# Candidate mutations in a nanobody against a cytochrome c biogenesis protein

The target was the cytochrome c biogenesis protein from *Flavivirga eckloniae*, possibly a single domain of it.

Target sequence, numbered sequentially: MLWFFIFGLQTVVAQMHKPVTWRTSVVQISDTEFDLIATSAIKIKWHMYSQQVPENGPQPTVFSFIKSNDFELVDTPREVGGKTKYDPVFDMRITYFERKAVFKQRIKIKNGNGFNVKGKVAFMACDDVRCIPPKYVDLRFDVPAISTETVVKVNTH

Starting nanobody, also numbered sequentially rather than by an antibody scheme: EVQLVESGGGQVETGGSLRLSCQASGSLDSIEIMAWFRQRPGKEREFVATIRSKRNGTTYGSSVKGRFTISRDNAKSTVYLQMNSLKPEDTAVYYCYAFYDGEMSWGQGTQVTVSS

Here is the predicted structure of the unmutated complex.
């Protein structure tokens, strides 16, 4: 009887690997510019590929943002860190991240009213044994309002 | 949006061959990556093979390398998976995948059953 209690546990959550989770933040850089920051947490033994991978490599990390009249994108996202190592599955050297990856998208605001930016990230991640299927994650960035008084104080520095 | 339709699945004996097809809506030149994934019974979906549209770069999962070949026909907007020397462990639903312009599309899947 003690050997057969397992059925209830096996049906609940054991099927999902979530080796990569995302957080977003926003940092003001100047009177009119902000960085939209996407930070991934990557489980031990997993790695997530760079936005820049060799031709014939894995699917790269790709960001997209919904455009609006509130802002303009400045360049493409910059990534921080990453290590280039041999990947035996793809038989090449590939830049990837372990534990943490940070991506920064510069924007120039068109108004000081505060707004959100909607985006998504497509990414691929592998451990020593397998790769999960490529996934989207929806991203939200809340750009704060700026005040006229705050702008004046910044200009007097 | 790219729509993908798989065909060519079926039942085959161990050691046999099958060819899967995946027809895409629109030109393959606009699709950066085409791939096959499979889902074995009780397992998560796993990588099988990829092909880049513009350079014919291909990559294979270790369990199928040397037995499976991915190819494309741009005139027919179709990607193929030639599966040779099939084994019972190749039994799965095979899914076509496309990555283009930051978007992902999946086919509905086609069943491949390899009998002992």
């Amino acid at each position: 009887m003690l050997w057969f209690f397992i059925f209830g546990l096996q049906t609940v959550v054991a099927q999902m690997h979530k080796p990569v989770t995302w957080r977003t933040s926003v940092v003001q850089i100047s009177d009119t510019e902000f960085d939209l920051i996407a930070t991934s947490a990557i489980k031990i033994k997993w790695h997530m590929y760079s936005q820049q991978v060799p031709e014939n490599g894995p699917q790269p990390t790709v960001f997209s943002f919904i455009k609006s009249n509130d802002f303009e994108l400045v360049d493409t996202p910059r990534e921080v860190g990453g290590k280039t190592k041999y990947d035996p599955v793809f038989d090449m050297r590939i830049t990837y991240f372990e534990r943490k990856a940070v991506f920064k998208q510069r924007i120039k605001i068109k108004n000081g009213n505060g707004f959100n930016v909607k985006g998504k990230v497509a990414f691929m991640a592998c451990d020593d044994v397998r790769c999960i299927p490529p996934k989207y994650v929806d991203l939200r960035f809340d750009v704060p309002a700026i005040s006229t008084e705050t702008v004046v104080k910044v200009n007097t520095h | 949006e790219v729509q993908l339709v798989e065909s060519g699945g079926g039942q085959v004996e161990t050691g046999g061959s099958l060819r899967l097809s995946c027809q895409a809506s629109g030109s393959l030149d606009s699709i950066e990556i085409m791939a096959w994934f499979r889902q074995r019974p009780g397992k998560e979906r796993e990588f099988v093979a990829t092909i880049r549209s513009k350079r014919n770069g291909t990559t294979y999962g270790s369990s199928v390398k040397g037995r499976f070949t991915i190819s494309r026909d741009n005139a027919k907007s179709t990607v193929y998976l030639q599966m040779n020397s099939l084994k019972p462990e190749d039994t799965a639903v095979y899914y076509c995948y496309a990555f283009y312009d930051g978007e992902m599309s999946w086919g509905q899947g086609t069943q491949v059953t390899v009998s002992s």

Every structure, ranking and binding effect described here was computed, and none was measured.

## CDR3 against Gln59 and the neighbouring strands

The first candidate carried two CDR3 mutations, phenylalanine 99 to aspartate and glutamate 103 to glycine. It ranked far lower than the starting design, which remained the incumbent. In the incumbent, Phe99 lay against Gln59 and Val62 of the target, while Glu103 formed a salt bridge with target Lys120 and a hydrogen bond to target Tyr136. The variant could not be placed reliably, so its own contacts are unknown. A likely factor is that aspartate put a charge where an aromatic ring had met Val62, although the loss of Glu103 may have contributed as well.

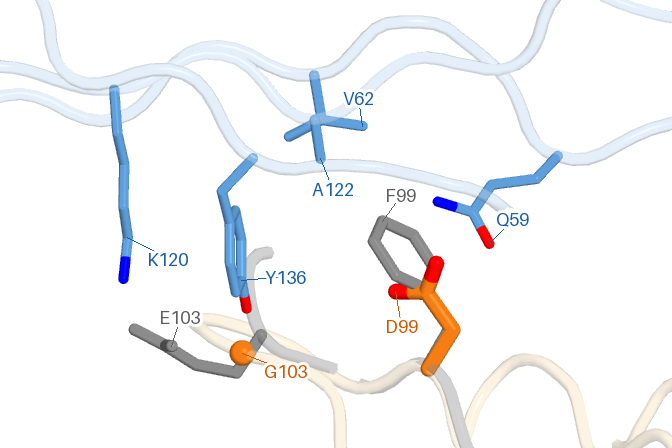
Phenylalanine 99 to aspartate and glutamate 103 to glycine, laid onto the earlier design's pose, with the old side chains in gray, the new ones in orange and target residues Gln59, Val62, Lys120, Ala122 and Tyr136 in blue. In every panel, a dashed line is a polar contact in that particular model; a bond that most other predictions lack is treated as absent in the text.

The next candidate combined tyrosine 97 to arginine with glutamate 103 to threonine, both in CDR3. It was predicted to bind far more weakly than the incumbent, and the starting design was kept. Tyr97 had made a hydrogen bond to target Gln59 and rested on target Pro134; Glu103 had its salt bridge with Lys120 and its hydrogen bond to Tyr136. No trustworthy placement was obtained for the variant. Threonine cannot form a salt bridge and arginine has no aromatic ring, so either mutation could have done the damage.

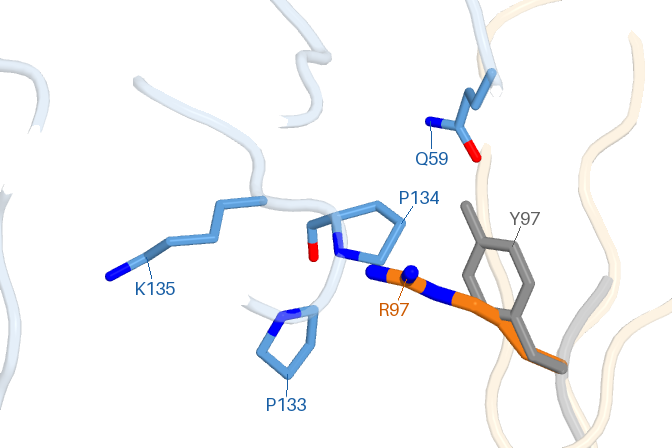
Tyrosine 97 to arginine, laid onto the earlier design's pose, with target residues Gln59, Pro133, Pro134 and Lys135.

## CDR2 along the loop from Glu55 to Pro58

Arginine 52 to valine, in CDR2, was then paired with phenylalanine 99 to aspartate in CDR3. This candidate also ranked far lower, leaving the incumbent unchanged. The Arg52 side chain had hydrogen-bonded to the backbone of target Gly57 and Pro58 and lain against target Asn56, while Phe99 had covered Gln59 and Val62. The variant's position was again too uncertain to read. Valine has no polar group with which to replace the hydrogen bonds of Arg52, but aspartate 99 was present too, and the two effects cannot be separated.

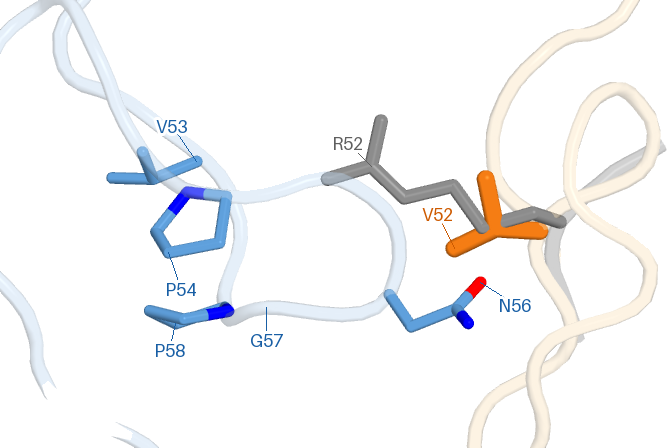
Arginine 52 to valine, laid onto the earlier design's pose, with target residues Val53, Pro54, Asn56, Gly57 and Pro58.

A single CDR2 mutation followed, glycine 57 to alanine in the binder. It ranked about level with the incumbent and was not carried forward. The binder's Gly57 had made only marginal contact with target Asn56, and Ala57 rested on that residue more fully. Arg52 also gained contact with target Glu55, Tyr97 with Gln59 and Trp106 with Pro134. The added methyl group is small, which may be why it was tolerated, but the contacts do not show why these gains brought no predicted benefit.

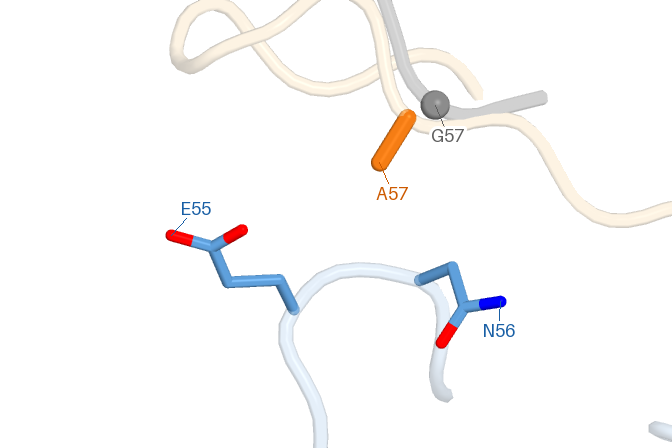
Glycine 57 to alanine, with target residues Glu55 and Asn56.

Two CDR2 mutations came next, arginine 52 to histidine and arginine 55 to serine. Together they ranked higher than the starting design, and this candidate became the incumbent. His52 still touched target Asn56 and hydrogen-bonded to the backbone of Gly57, though no longer to that of Pro58. Arg55 had formed a salt bridge with target Glu55; Ser55 gave that up, stayed against Glu55 and gained a hydrogen bond to Asn56. Elsewhere, Tyr97 reached Gln59 more fully and Trp106 touched Pro134. Small or neutral polar groups apparently could serve this loop without the salt bridge, but the pair does not reveal which mutation helped.

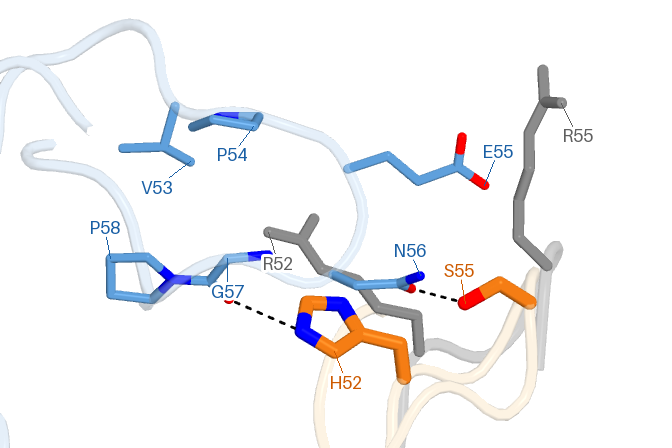
Arginine 52 to histidine and arginine 55 to serine, with target residues Val53, Pro54, Glu55, Asn56, Gly57 and Pro58.

## Tyr97, the CDR2 turn and the CDR3 tip

With His52 and Ser55 in place, the following candidate changed tyrosine 97 to phenylalanine and glycine 102 to glutamine, both in CDR3. It was predicted to bind far more weakly, and the incumbent stood. Tyr97 had hydrogen-bonded to target Gln59 and lain against Gln59 and Pro134, whereas Gly102 had only grazed Val62, Ala122 and Tyr136. The model settled on no dependable arrangement for the variant. Phenylalanine keeps the ring but lacks the hydroxyl, which suggests that a polar contact at 97 mattered; glutamine 102 remains an alternative explanation.

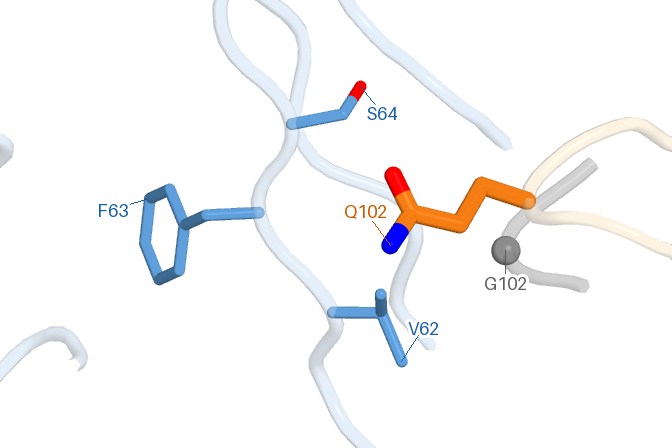
Glycine 102 to glutamine, with target residues Val62, Phe63 and Ser64.

Histidine 52 to tyrosine was then tried alone in CDR2. It ranked lower, so His52 was retained. His52 had touched target Asn56 and hydrogen-bonded to the backbone of Gly57. Tyr52 hydrogen-bonded to the backbone of both Asn56 and Gly57 and lay against both residues. By contact alone it looked at least as well engaged, so the listed contacts do not explain its lower rank.

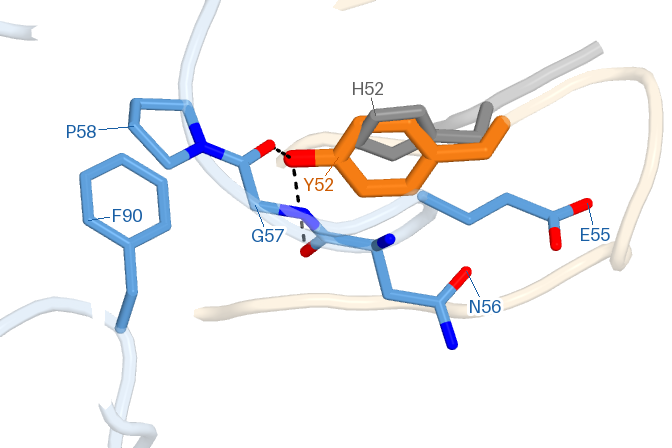
Histidine 52 to tyrosine, with target residues Glu55, Asn56, Gly57, Pro58 and Phe90.

Glycine 57 to threonine in CDR2 was next combined with tyrosine 97 to leucine in CDR3. The candidate ranked far lower and was set aside. The binder's Gly57 had only brushed target Asn56, while Tyr97 had engaged Gln59 and Pro134. The variant's pose was unreliable. Leucine offers neither an aromatic ring nor a hydroxyl for those two residues, a plausible cause, though threonine 57 was not tested separately.

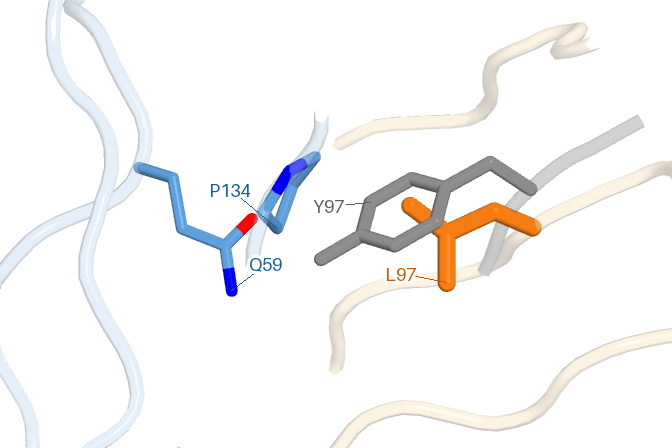
Tyrosine 97 to leucine, with target residues Gln59 and Pro134.

The next candidate joined histidine 52 to arginine in CDR2 with phenylalanine 99 to tryptophan in CDR3. It was predicted to bind more weakly than the incumbent, which did not change. Arg52 reproduced the listed contacts of His52, touching target Asn56 and hydrogen-bonding to the backbone of Gly57. Phe99 had lain on Gln59 and Pro60; Trp99 covered Gln59, Val62 and Ala122 instead. These contacts give no clear reason for the fall, nor do they say which mutation caused it.

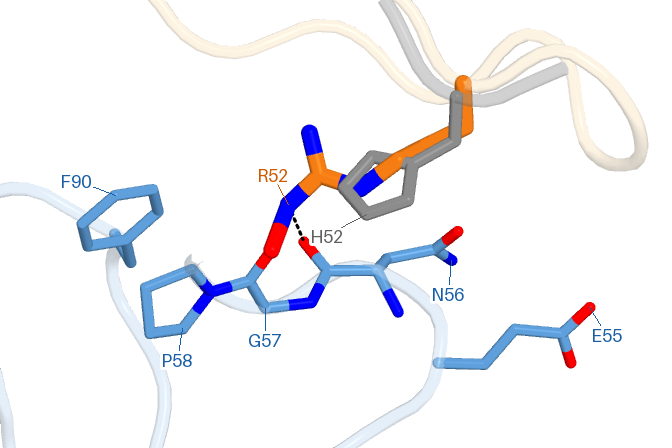
Histidine 52 to arginine, with target residues Glu55, Asn56, Gly57, Pro58 and Phe90.

Tyrosine 97 to lysine and glycine 102 to asparagine, both in CDR3, followed. This pair ranked far lower than the incumbent, which was kept. Tyr97 had supplied the hydrogen bond to target Gln59 and the contact with Pro134, and Gly102 had sat only lightly near Val62, Ala122 and Tyr136. The variant could not be positioned with confidence. Lysine is polar but has no ring to lay against the proline, a possible reason that leaves any effect of asparagine 102 open.

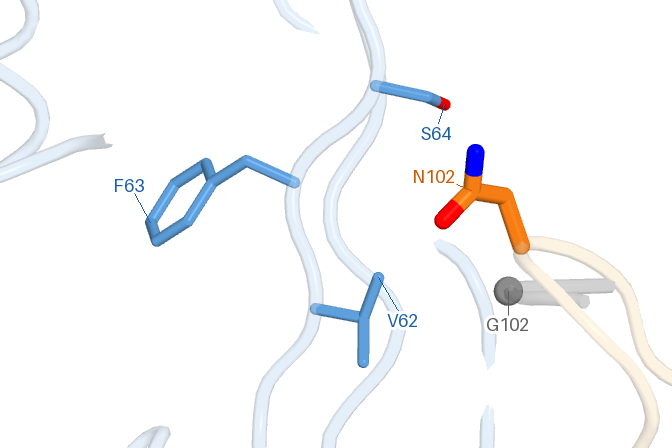
Glycine 102 to asparagine, laid onto the earlier design's pose, with target residues Val62, Phe63 and Ser64.

Tyrosine 97 to arginine was next examined alone. The candidate ranked far lower, and Tyr97 stayed. Here the predicted loss belonged to one mutation: the incumbent's tyrosine had bonded to target Gln59 and rested on Gln59 and Pro134, and its replacement yielded no pose that could be trusted. Arginine brings a positive charge and no aromatic ring, which probably suited this site poorly.

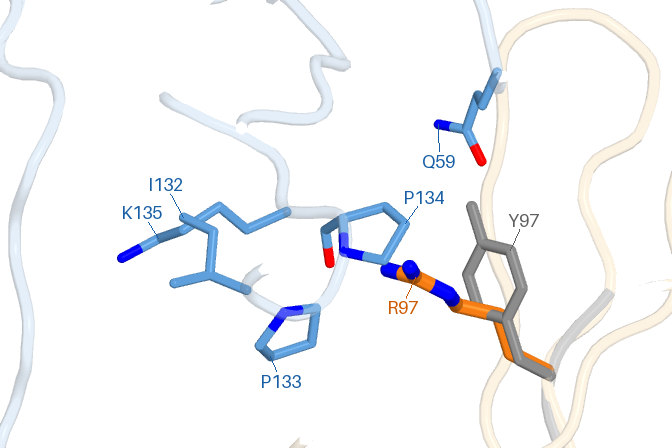
Tyrosine 97 to arginine, laid onto the earlier design's pose, with target residues Gln59, Ile132, Pro133, Pro134 and Lys135.

## CDR2 beside Phe90

Threonine 59 to serine, a single CDR2 mutation, was the next change. It ranked higher and became part of the incumbent. Thr59 had lain against target Phe90; Ser59 kept that contact and added a side-chain hydrogen bond to the backbone of Asn56. The binder's Phe47 also gained contact with Phe90 and a backbone hydrogen bond with Cys131. Ser55 exchanged its bond to Asn56 for one to the backbone of Glu55, while Phe99 lost Pro60 and Trp106 lost Pro134. Serine's smaller side chain may have allowed a closer fit here.

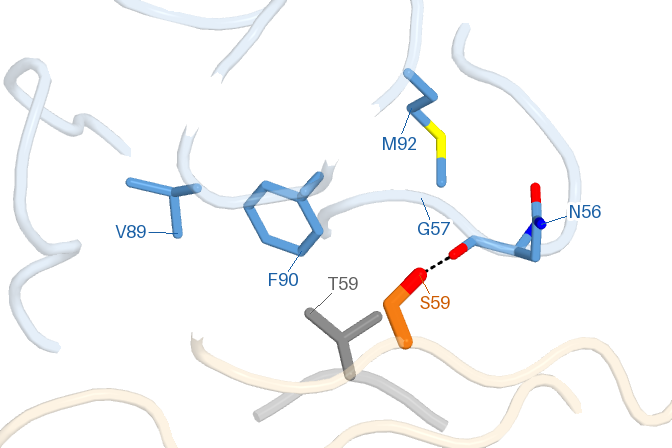
Threonine 59 to serine, with target residues Asn56, Gly57, Val89, Phe90 and Met92.

## The CDR3 tip at Val62 and Tyr136

Phenylalanine 99 to tryptophan was then paired with glycine 102 to lysine, both in CDR3. The candidate was predicted to bind more tightly than the incumbent and replaced it. Phe99 had covered target Gln59, Val62 and Ala122, and Trp99 extended that contact to Tyr136. Gly102 had made a backbone hydrogen bond to Tyr136; Lys102 preserved it, lay against Val62 and used its side chain to hydrogen-bond to the backbone of Phe63. Phe47 also touched Cys131. The larger side chains probably covered more of the strands, but their separate contributions are unknown.

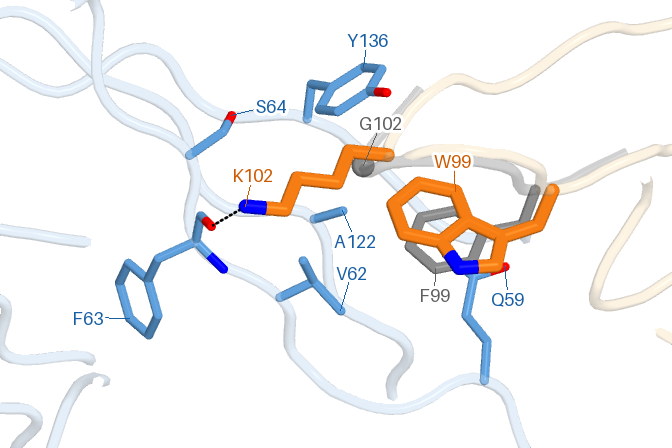
Phenylalanine 99 to tryptophan and glycine 102 to lysine, with target residues Gln59, Val62, Phe63, Ser64, Ala122 and Tyr136.

## CDR2 and CDR3 around the updated interface

Serine 55 to asparagine was tested alone in CDR2. It ranked lower, and Ser55 remained. Ser55 had hydrogen-bonded to the backbone of target Glu55 and rested on that residue; Asn55 instead bonded to the Glu55 side chain. Glu44 lost a hydrogen bond to the backbone of His17, and Phe47 lost Met124 and Cys131. Asparagine's greater bulk may have disturbed the fit, with effects reaching the framework.

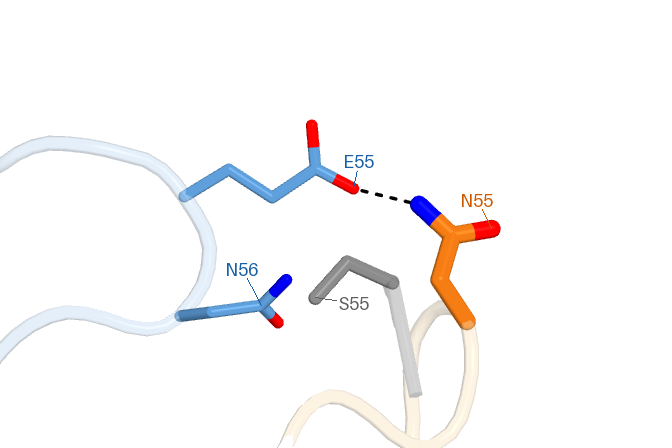
Serine 55 to asparagine, with target residues Glu55 and Asn56.

Threonine 50 to serine in CDR2 and lysine 102 to proline in CDR3 formed the next candidate. It ranked lower than the incumbent, so both original residues stayed. Position 50 made only slight contact before and after. Pro102 kept the backbone hydrogen bond to target Tyr136 but lost Lys102's contact with Val62 and its bond to the backbone of Phe63. Glu44 and Phe47 also lost contacts with Met16, His17 and Cys131, despite gains by Ser55 at Asn56 and Trp106 at Pro134. Proline has no polar side chain to replace lysine's, a likely but not isolated cause.

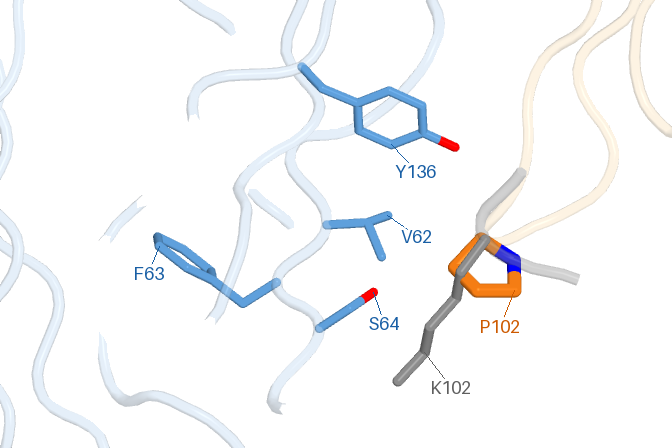
Lysine 102 to proline, with target residues Val62, Phe63, Ser64 and Tyr136.

Histidine 52 to arginine and lysine 102 to glycine were then combined across CDR2 and CDR3. The candidate was predicted to bind far more weakly, and the incumbent was retained. His52 had hydrogen-bonded to the backbone of target Glu55 and Gly57 and touched Glu55 and Asn56. Arg52 bonded to the backbone of Glu55 and Pro58 but no longer lay against Asn56. Gly102 kept only the backbone bond to Tyr136, and Ser55 lost its bond to the backbone of Glu55. Losing the lysine side chain may have contributed, but the size of the drop exceeds what these contacts readily explain.

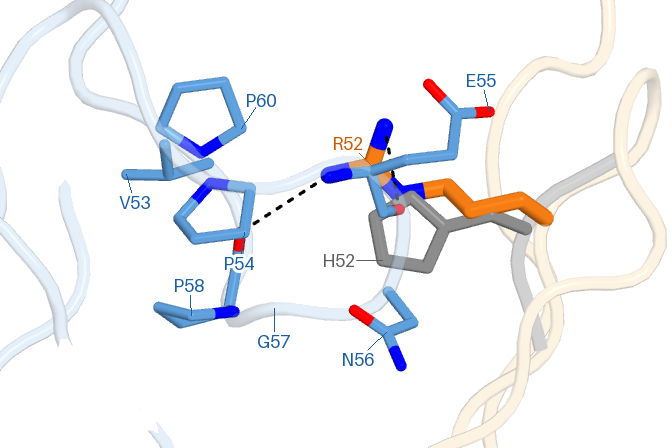
Histidine 52 to arginine, with target residues Val53, Pro54, Glu55, Asn56, Gly57, Pro58 and Pro60.

Another candidate changed glycine 57 to leucine in CDR2 and tyrosine 97 to arginine in CDR3. It ranked far lower, and the incumbent was unchanged. The binder's Gly57 had lightly touched target Glu55 and Asn56, while Tyr97 had held its usual place at Gln59 and Pro134. The modelled placement was not dependable. Arginine again removed the aromatic ring, a probable contributor, whereas the effect of leucine 57 cannot be judged.

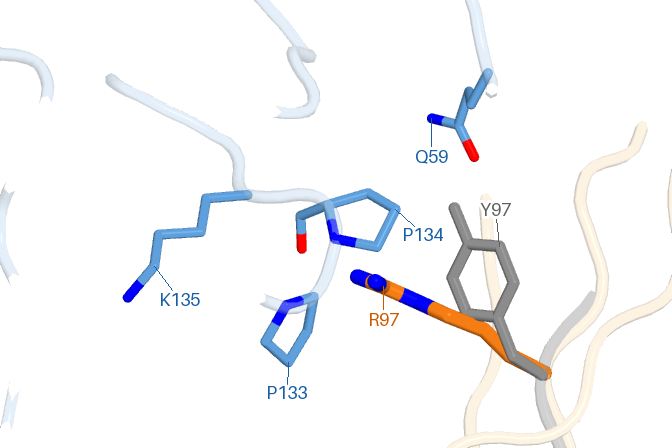
Tyrosine 97 to arginine, laid onto the earlier design's pose, with target residues Gln59, Pro133, Pro134 and Lys135.

## What the target wants from a binder

The overall best design carried His52, Ser55, Ser59, Trp99 and Lys102, and ranked far higher than the starting nanobody.

Final design: EVQLVESGGGQVETGGSLRLSCQASGSLDSIEIMAWFRQRPGKEREFVATIHSKSNGTSYGSSVKGRFTISRDNAKSTVYLQMNSLKPEDTAVYYCYAWYDKEMSWGQGTQVTVSS

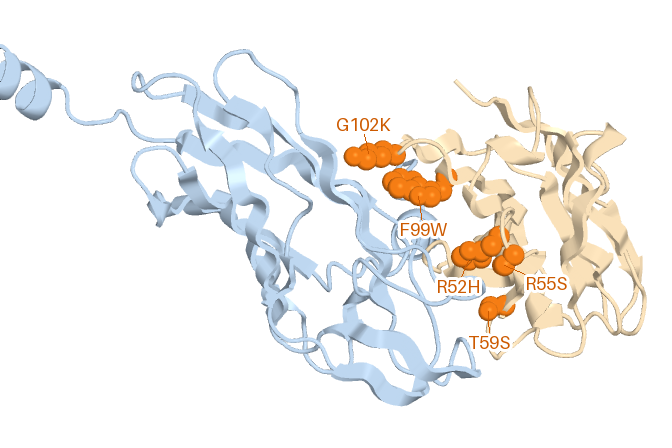
The whole final complex, with the target in pale blue, the binder in pale orange and the side chains that differ from the start as orange spheres.

The predictions favored, above all, a tyrosine at position 97, facing target Gln59 and Pro134. Arginine failed to hold its rank there even as a lone mutation, and phenylalanine, leucine and lysine fared as badly in combinations. A side chain with both a ring and a hydroxyl therefore seems the safest choice.

Along the target loop from Glu55 to Pro58, they favored compact, polar CDR2 side chains. Serine 59 helped on its own, and serine 55 outranked asparagine. Histidine 52 outranked tyrosine, but the case against arginine at 52 rests on combined mutations. At position 57, alanine was neutral; larger residues were tried only alongside changes to Tyr97.

Near Val62, Ala122 and Tyr136, a broad aromatic residue at 99 and a lysine at 102 were favored as a pair. Tryptophan 99 also appeared in a lower-ranked combination, so its value may depend on its partners. Aspartate at 99 is best avoided, and so, more tentatively, is the removal of Lys102 or Glu103, since none of these was tested alone.

The framework contributed too: Phe47 met Phe90, Met124 and Cys131, Glu44 met Met16 and His17, and Phe37, Arg45 and Trp106 lined Pro133. These positions were never varied, so keeping them is a precaution rather than a tested rule.